# Mutating an antibody Fv against the PARP4 BRCT domain

The target was the BRCT domain of human protein mono-ADP-ribosyltransferase PARP4: MVMGIFANCIFCLKVKYLPQQQKKKLQTDIKENGGKFSFSLNPQCTHIILDNADVLSQYQLNSIQKNHVHIANPDFIWKSIREKRLLDVKNYDP

The starting Fv, with VH and VL each numbered sequentially: VH: QVQLVQSGAEVKKPGASVKVSCKAFGYNLTYRNMHWVRQAPGQGLEWVGWIRFFNGETRYAQKFQGRVTMTRDTSISTAYMELSRLRSDDTAVYYCARISVLLRRGQNSWGQGTMVTVSS VL: DIQMTQSPSSVSASVGDRVTIACQASQYIDGLRNWYQQRPGKAPQLLIYAATNRASGVPSRFSGSGSGTDFTLTINSLQPEDFATYYCQQRYSEWVTFGGGTKLEIK

Backbone model:
């Protein structure tokens, strides 16, 4: 059994401002490293990835807090891959 | 430690322009908006607008449309606000600020402020 | 645009008192609600974000509550350093609005 660095991660992608090619790369990078993603926040999500925190409403923020979802910017994904380990989200606040 | 450092005080005549800078230290601006807020002497806080650092997109309060221009230089982590056709009621301290706070850290940062005085 | 009505505009209180400051948005919207403290001659500092969460380093005597159009900042057991001006702030979508401020003075 091969375990990727994102094997236990389900990412909600709320990425609005990155170029389309980078959005697709982000999705591919997640999958190739054992992760899953969605475009909607649901109870199974472990992380939400944002390329700008200003797009969240109060409702969305409360939902993130209630679901114990980690918040990070896209660099969390790419830097974790570069370092070959799951990094700490607190260094990647959107 | 996150720090926003602004350019020094300015004295201007009516009709002139002023450009205030805001440099970030220990702060990755890529995925952030930089806000500008002013405060006239003895008055409250007034939002001027923001610039999205990633792509340069801006939003200005209606009051400042046509007189304010916000820019940034990603290579030196610096945002700028330029206000033109100054008048005496533009006299204020101008702050740059990170207002978008998510978070378990619960932090934002304001610059120290730049006093702009407009007088004859 | 959303207007923010903050009350009272000033309040006198003694060390040890409990003070409540209110803020009301002109429309019911799902916006982010923050509170700031500003000491004389200083930049504002974040106290409360998303209506109820204390910012890093903020003492537990500060609390925020409310939802919808109405929200409050409460300071329990005032300390000498709490005498400052307080601002509510709302961010909805990409717009920002501040309340008019509440000056908290020593009685």
């Amino acid at each position: 059994m091969v375990m990727g660095i994102f094997a236990n991660c389900i990412f909600c992608l709320k990425v609005k401002y990155l170029p389309q090619q980078q959005k697709k790369k982000l999705q591919t990078d997640i999958k190739e490293n054992g992760g899953k993603f969605s475009f909607s926040l649901n109870p199974q999500c472990t992380h939400i990835i944002l390329d700008n925190a200003d797009v969240l409403s109060q409702y969305q923020l409360n939902s993130i807090q209630k679901n114990h979802v980690h918040i990070a910017n896209p660099d969390f994904i790419w830097k974790s891959i570069r370092e070959k380990r799951l990094l700490d989200v607190k260094n990647y606040d959107p | 430690q996150v720090q926003l450092v602004q350019s020094g005080a300015e004295v201007k005549k009516p009709g002139a322009s002023v450009k205030v800078s805001c440099k970030a230290f220990g702060y990755n601006l890529t995925y952030r908006n930089m806000h500008w807020v002013r405060q006239a002497p003895g008055q409250g806080l007034e939002w001027v607008g923001w610039i999205r650092f990633f792509n340069g997109e801006t939003r200005y309060a209606q009051k400042f449309q046509g007189r304010v221009t916000m820019t940034r230089d990603t290579s030196i982590s610096t945002a700028y606000m330029e206000l033109s056709r100054l008048r005496s009621d533009d006299t204020a301290v101008y702050y740059c600020a990170r207002i978008s706070v998510l978070l378990r850290r619960g932090q934002n940062s304001w610059g120290q402020g730049t006093m702009v005085t407009v007088s004859s | 645009d959303i207007q923010m009505t903050q009350s009272p505009s000033s309040v006198s209180a003694s060390v040890g008192d409990r003070v409540t400051i209110a803020c009301q948005a002109s429309q019911y919207i799902d916006g982010l609600r923050n509170w700031y403290q500003q000491r004389p001659g200083k930049a504002p500092q974040l106290l409360i974000y998303a209506a109820t969460n204390r910012a890093s380093g903020v003492p537990s005597r500060f609390s925020g509550s409310g939802s919808g159009t109405d929200f409050t900042l409460t300071i329990n057991s005032l300390q000498p350093e709490d005498f400052a001006t307080y601002y509510c702030q709302q961010r909805y979508s990409e717009w920002v609005t501040f309340g008019g401020g509440t000056k908290l003075e020593i009685k």

Every structure and binding outcome here came from computational prediction, not measurement.

## VH Ser100Gly

Where VH Ser100Gly was made, predicted affinity was essentially preserved. This CDR-H3 serine had only grazed target Asp54, and glycine made no steady contact, so there was probably little to lose. The starting design remained the parent.

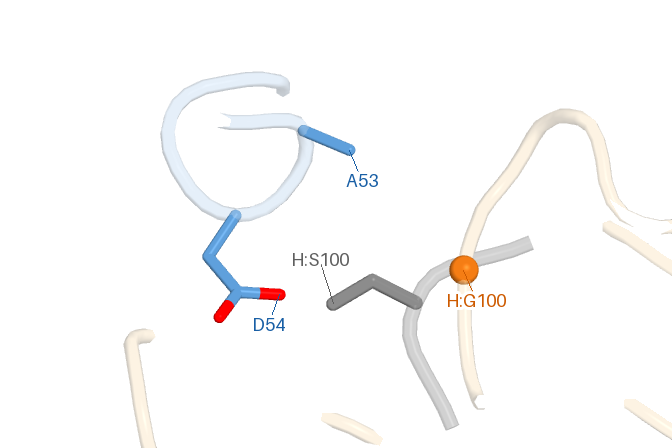
VH Ser100Gly beside target Ala53 and Asp54, with the old side chain in gray, the new residue in orange and target residues in blue. The close-ups each come from a single predicted structure, whose polar contacts are dashed; some don't hold up in repeat predictions, and the text doesn't count them.

## VH Asn33Pro

With VH Asn33Pro, the modelled binder appeared to bind less tightly, with some doubt, and the parent stayed. In CDR-H1, the asparagine had hydrogen-bonded to target Asn52 and Asp54. Proline, which cannot donate hydrogen bonds, only brushed them. The pose also shifted, and VH Tyr31 lost its packing against target Asn73 and Pro74 and its hydrogen bond to Asp75.

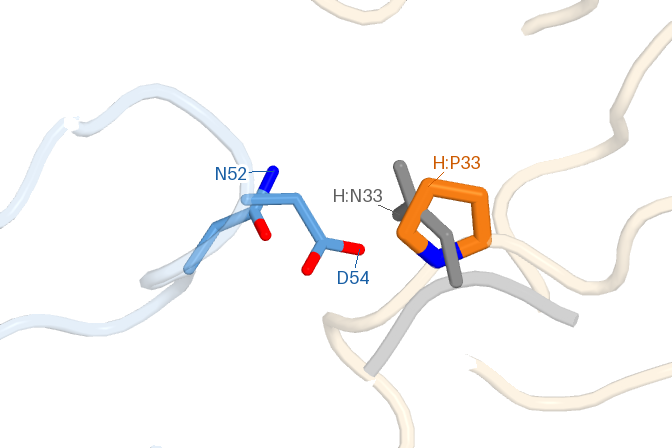
VH Asn33Pro with target Asn52 and Asp54.

## VH Leu103Ala and Arg105Glu

The variant pairing VH Leu103Ala with Arg105Glu showed no real change in computed affinity and was not kept. Both positions lie in CDR-H3, where the leucine had lacked a steady partner and the arginine had only skimmed target Lys90 and Asp93. Neither replacement engaged the target, which may explain why even a charge reversal was tolerated.

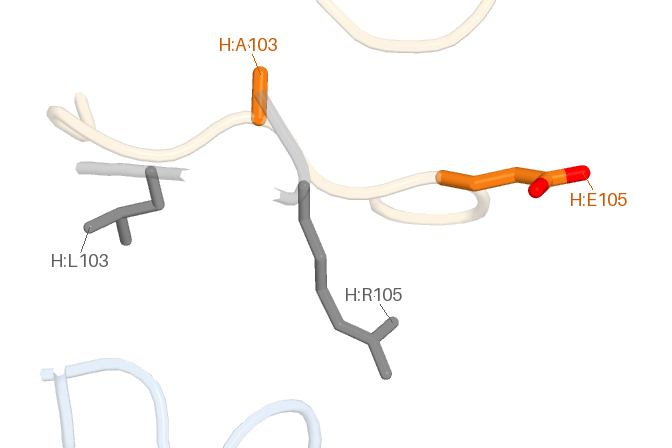
VH Leu103Ala and Arg105Glu, with the old binder overlaid on the new pose and no target residue near enough to draw.

## VL Asp30Ile

Versus the parent, VL Asp30Ile was predicted to be a far weaker binder and was dropped. The CDR-L1 aspartate had rested against target Tyr59 and hydrogen-bonded to its backbone. Isoleucine's hydrocarbon side chain cannot make that bond, a plausible cause, although the variant gave no reliable pose to inspect.

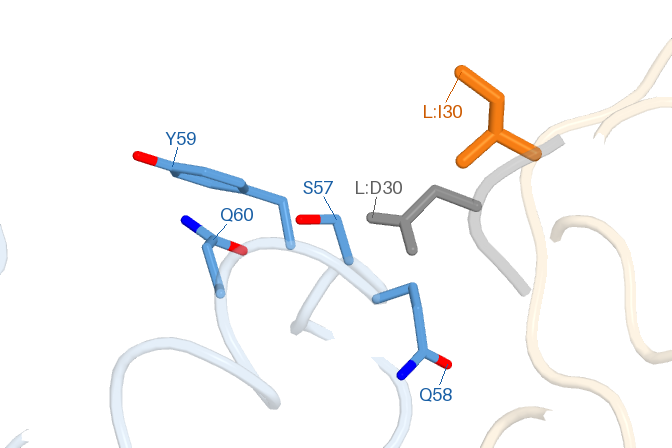
VL Asp30Ile with target Ser57, Gln58, Tyr59 and Gln60.

## VH Tyr31Leu

Where VH Tyr31Leu was made, predicted affinity fell sharply, so the parent stood. The CDR-H1 tyrosine had packed against target Asp51, Asn73, Pro74 and Asp75 and hydrogen-bonded to Asp75. With leucine, the Fv could not be placed confidently. Hydrophobic bulk alone apparently could not replace a flat ring tipped with a hydroxyl.

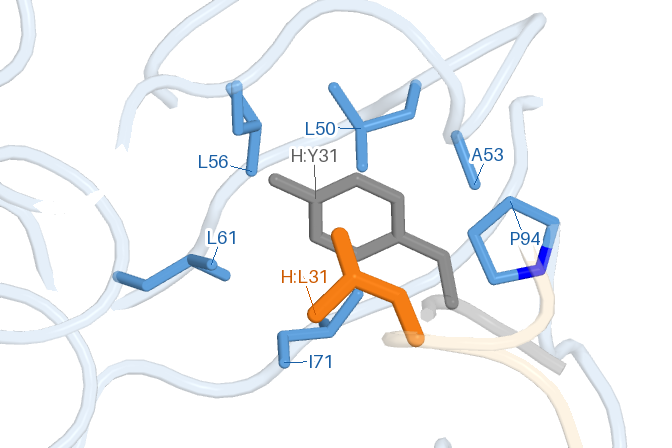
VH Tyr31Leu, with the old binder overlaid on the new pose, among target Leu50, Ala53, Leu56, Leu61, Ile71 and Pro94.

## VH Glu57Thr

With VH Glu57Thr, the binder probably bound less tightly in the prediction, and the mutation was discarded. The CDR-H2 glutamate had lightly touched target Tyr17, while threonine held no steady contact. Tyr17 also lost its hydrogen bond to VH Arg52 and its packing with VH Phe54, so any cost may have been indirect.

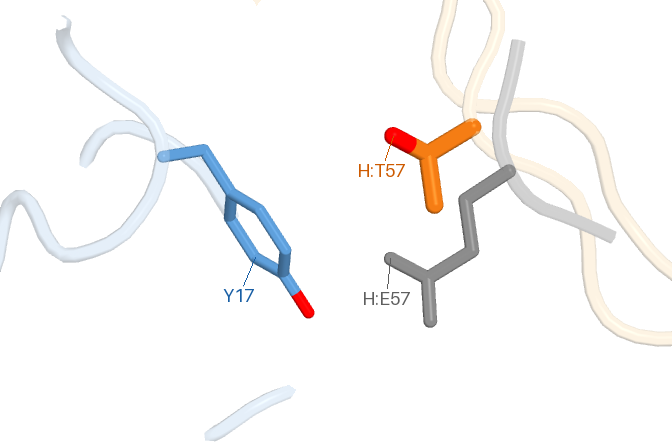
VH Glu57Thr with target Tyr17.

## VH Tyr31Lys

Variant VH Tyr31Lys showed a large loss in computed affinity and was also dropped. Lysine could in principle pair with target Asp51 or Asp75, both neighbours of the tyrosine, yet no trustworthy pose emerged. Together with the leucine result, this suggested that the site rewarded tyrosine's combination of shape and hydrogen bonding.

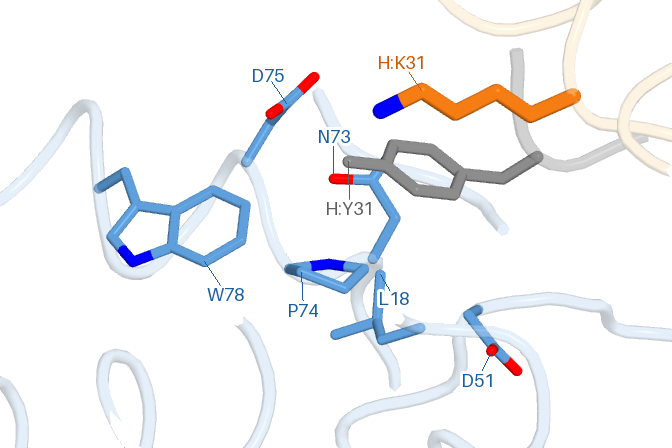
VH Tyr31Lys with target Leu18, Asp51, Asn73, Pro74, Asp75 and Trp78.

## VH Arg32Lys

Versus the parent, VH Arg32Lys was predicted to be a far stronger binder, and it became the new parent. The CDR-H1 arginine had packed against target Asp93 and Pro94 and hydrogen-bonded to their backbone. Lysine kept the hydrogen bonds without the packing. Elsewhere, VH Arg52 gained packing against target Asn52, as did VH Leu103 against target Lys66, while VL Arg91 lost a salt bridge to target Asp54. The smaller charged group may have let the loops settle better, but the contacts did not clearly explain so large a gain.

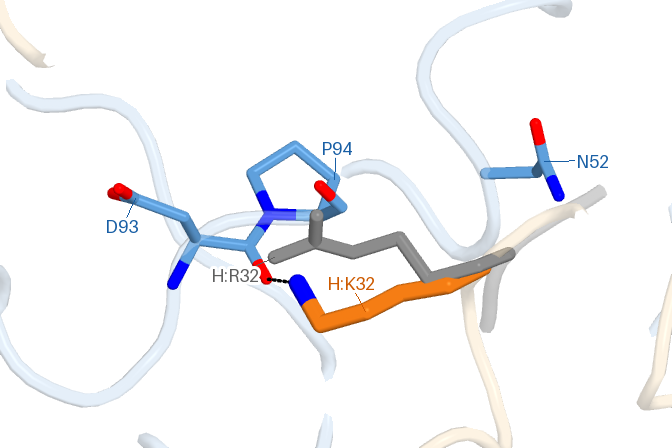
VH Arg32Lys with target Asn52, Asp93 and Pro94.

## VH Arg52Tyr and Leu103Ile

Where VH Arg52Tyr and Leu103Ile were made together, predicted affinity climbed, and both were carried forward. In CDR-H2, the arginine had packed against target Tyr17 and Asn52, with a hydrogen bond to Tyr17 and a salt bridge to Asp54. Tyrosine gave up those polar links but extended the packing to target Asp51 and hydrogen-bonded to its backbone.

In CDR-H3, the leucine had contacted target Gln65 and Lys66, whereas isoleucine found no lasting partner. The new ring is a tempting explanation, but the pose shifted and neither mutation was tried alone, so the gain belonged to the pair.

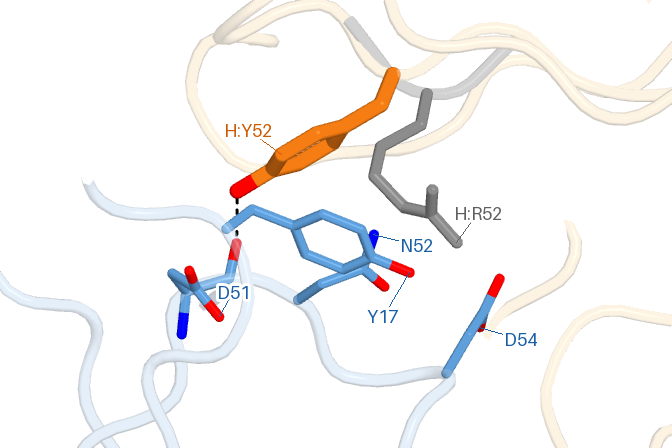
VH Arg52Tyr with target Tyr17, Asp51, Asn52 and Asp54.

## VL Ser93Asp

With VL Ser93Asp, the modelled binder appeared to bind about as tightly, leaving the parent unchanged. The CDR-L3 serine had just reached target Asp54, and aspartate made only glancing contact with target Lys16, Asp54 and Val55. The position seemed too peripheral for the added charge to matter.

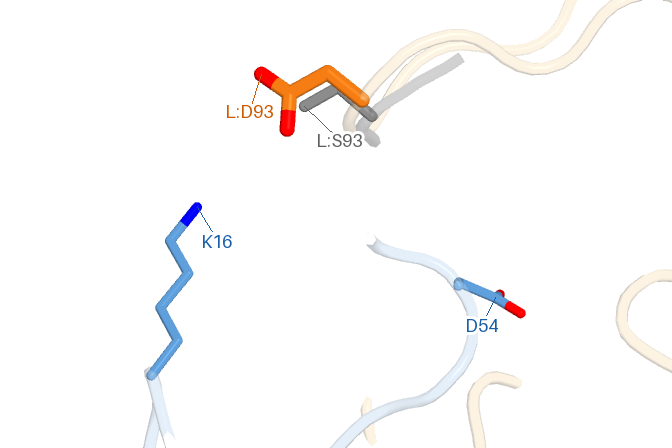
VL Ser93Asp with target Lys16 and Asp54.

## VH Tyr52Leu

Variant VH Tyr52Leu showed little change in computed affinity, and tyrosine was retained. Leucine still packed against target Tyr17 and Asn52 but lost the packing and backbone hydrogen bond at Asp51. Neither the aromatic ring nor that bond therefore seemed essential here.

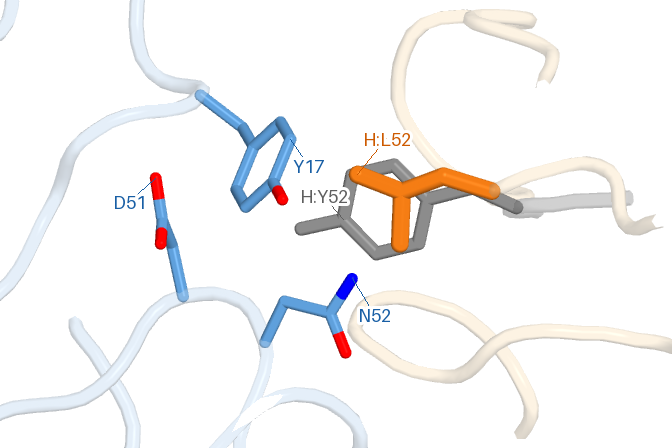
VH Tyr52Leu with target Tyr17, Asp51 and Asn52.

## VH Phe54Gly

Versus the parent, VH Phe54Gly was predicted to be a roughly equal binder and was not adopted. Removing this CDR-H2 ring erased its packing against target Leu18 and Pro19. Either that contact was worth little, or new ones, such as VH Trp50 against target Tyr17, made up for it.

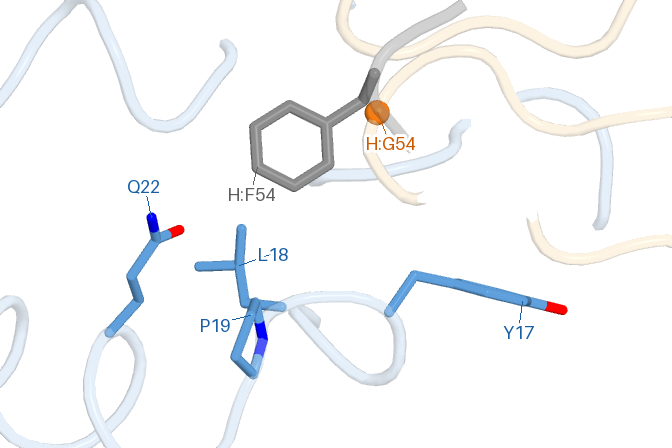
VH Phe54Gly with target Tyr17, Leu18, Pro19 and Gln22.

## VH Ile99Arg

Where VH Ile99Arg was made, predicted affinity dropped steeply, and the parent was kept. The CDR-H3 isoleucine had hardly touched target Asp54, and the arginine variant had no dependable pose, so contacts did not explain the loss. A long, charged side chain may have disturbed the loop itself.

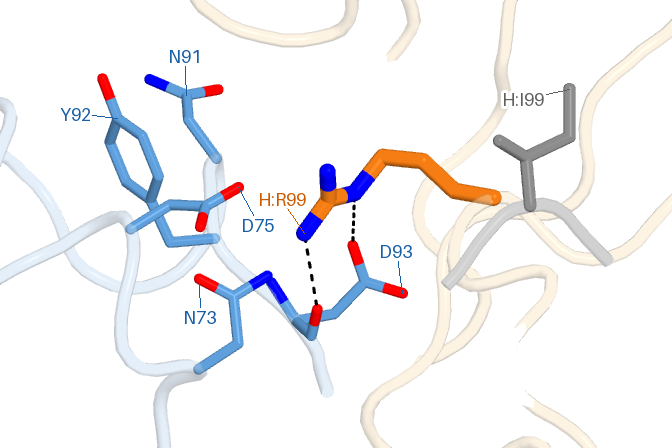
VH Ile99Arg, with the old binder overlaid on the new pose, near target Asn73, Asp75, Asn91, Tyr92 and Asp93.

## VL Arg91Asn

With VL Arg91Asn, the modelled binder appeared to bind slightly more tightly, and the mutation was kept. In this parent, the CDR-L3 arginine had packed against target Asp54 and formed a salt bridge with it, while asparagine made no steady contact. VH Asn33 swapped its hydrogen bond to target Asp54 for a backbone one plus packing, and VH Asn55 gained a hydrogen bond to the backbone of target Tyr17. These adjustments may have outweighed the lost charge pair.

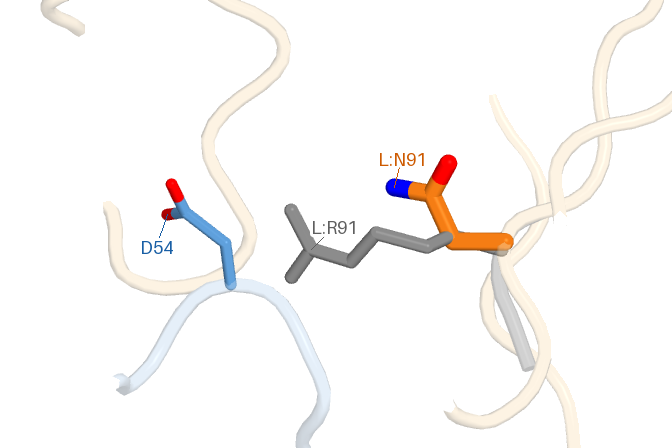
VL Arg91Asn with target Asp54.

## The final design and what the target wants

The best design carried VH Arg32Lys, Arg52Tyr and Leu103Ile with VL Arg91Asn. It had a confidently modelled interface and was predicted to bind far better than the start.

Its sequences: VH: QVQLVQSGAEVKKPGASVKVSCKAFGYNLTYKNMHWVRQAPGQGLEWVGWIYFFNGETRYAQKFQGRVTMTRDTSISTAYMELSRLRSDDTAVYYCARISVLIRRGQNSWGQGTMVTVSS VL: DIQMTQSPSSVSASVGDRVTIACQASQYIDGLRNWYQQRPGKAPQLLIYAATNRASGVPSRFSGSGSGTDFTLTINSLQPEDFATYYCQQNYSEWVTFGGGTKLEIK

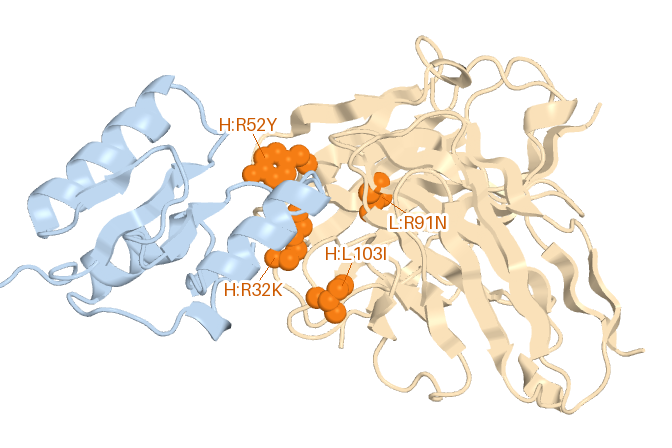
The final complex, with the target in pale blue, the binder in pale orange and side chains that differ from the start as orange spheres.

The predictions favored an interface anchored by CDR-H1: tyrosine at VH 31 against target Asp51 and Asn73 to Asp75, lysine over arginine at VH 32 by target Asp93 and Pro94, and probably asparagine at VH 33 for hydrogen bonds to target Asn52 and Asp54. They also favored aspartate at VL 30, bonded to the backbone of target Tyr59.

Around target Tyr17, tyrosine or leucine served as an uncharged packing residue at VH 52, glutamate was probably preferable to threonine at VH 57, and the ring at VH 54 was dispensable. The predictions argued against leucine or lysine at VH 31, isoleucine at VL 30 and probably proline at VH 33. Nor did a nearby target aspartate always call for a positive charge: near Asp54, arginine fared far worse than isoleucine at VH 99 and slightly worse than asparagine at VL 91.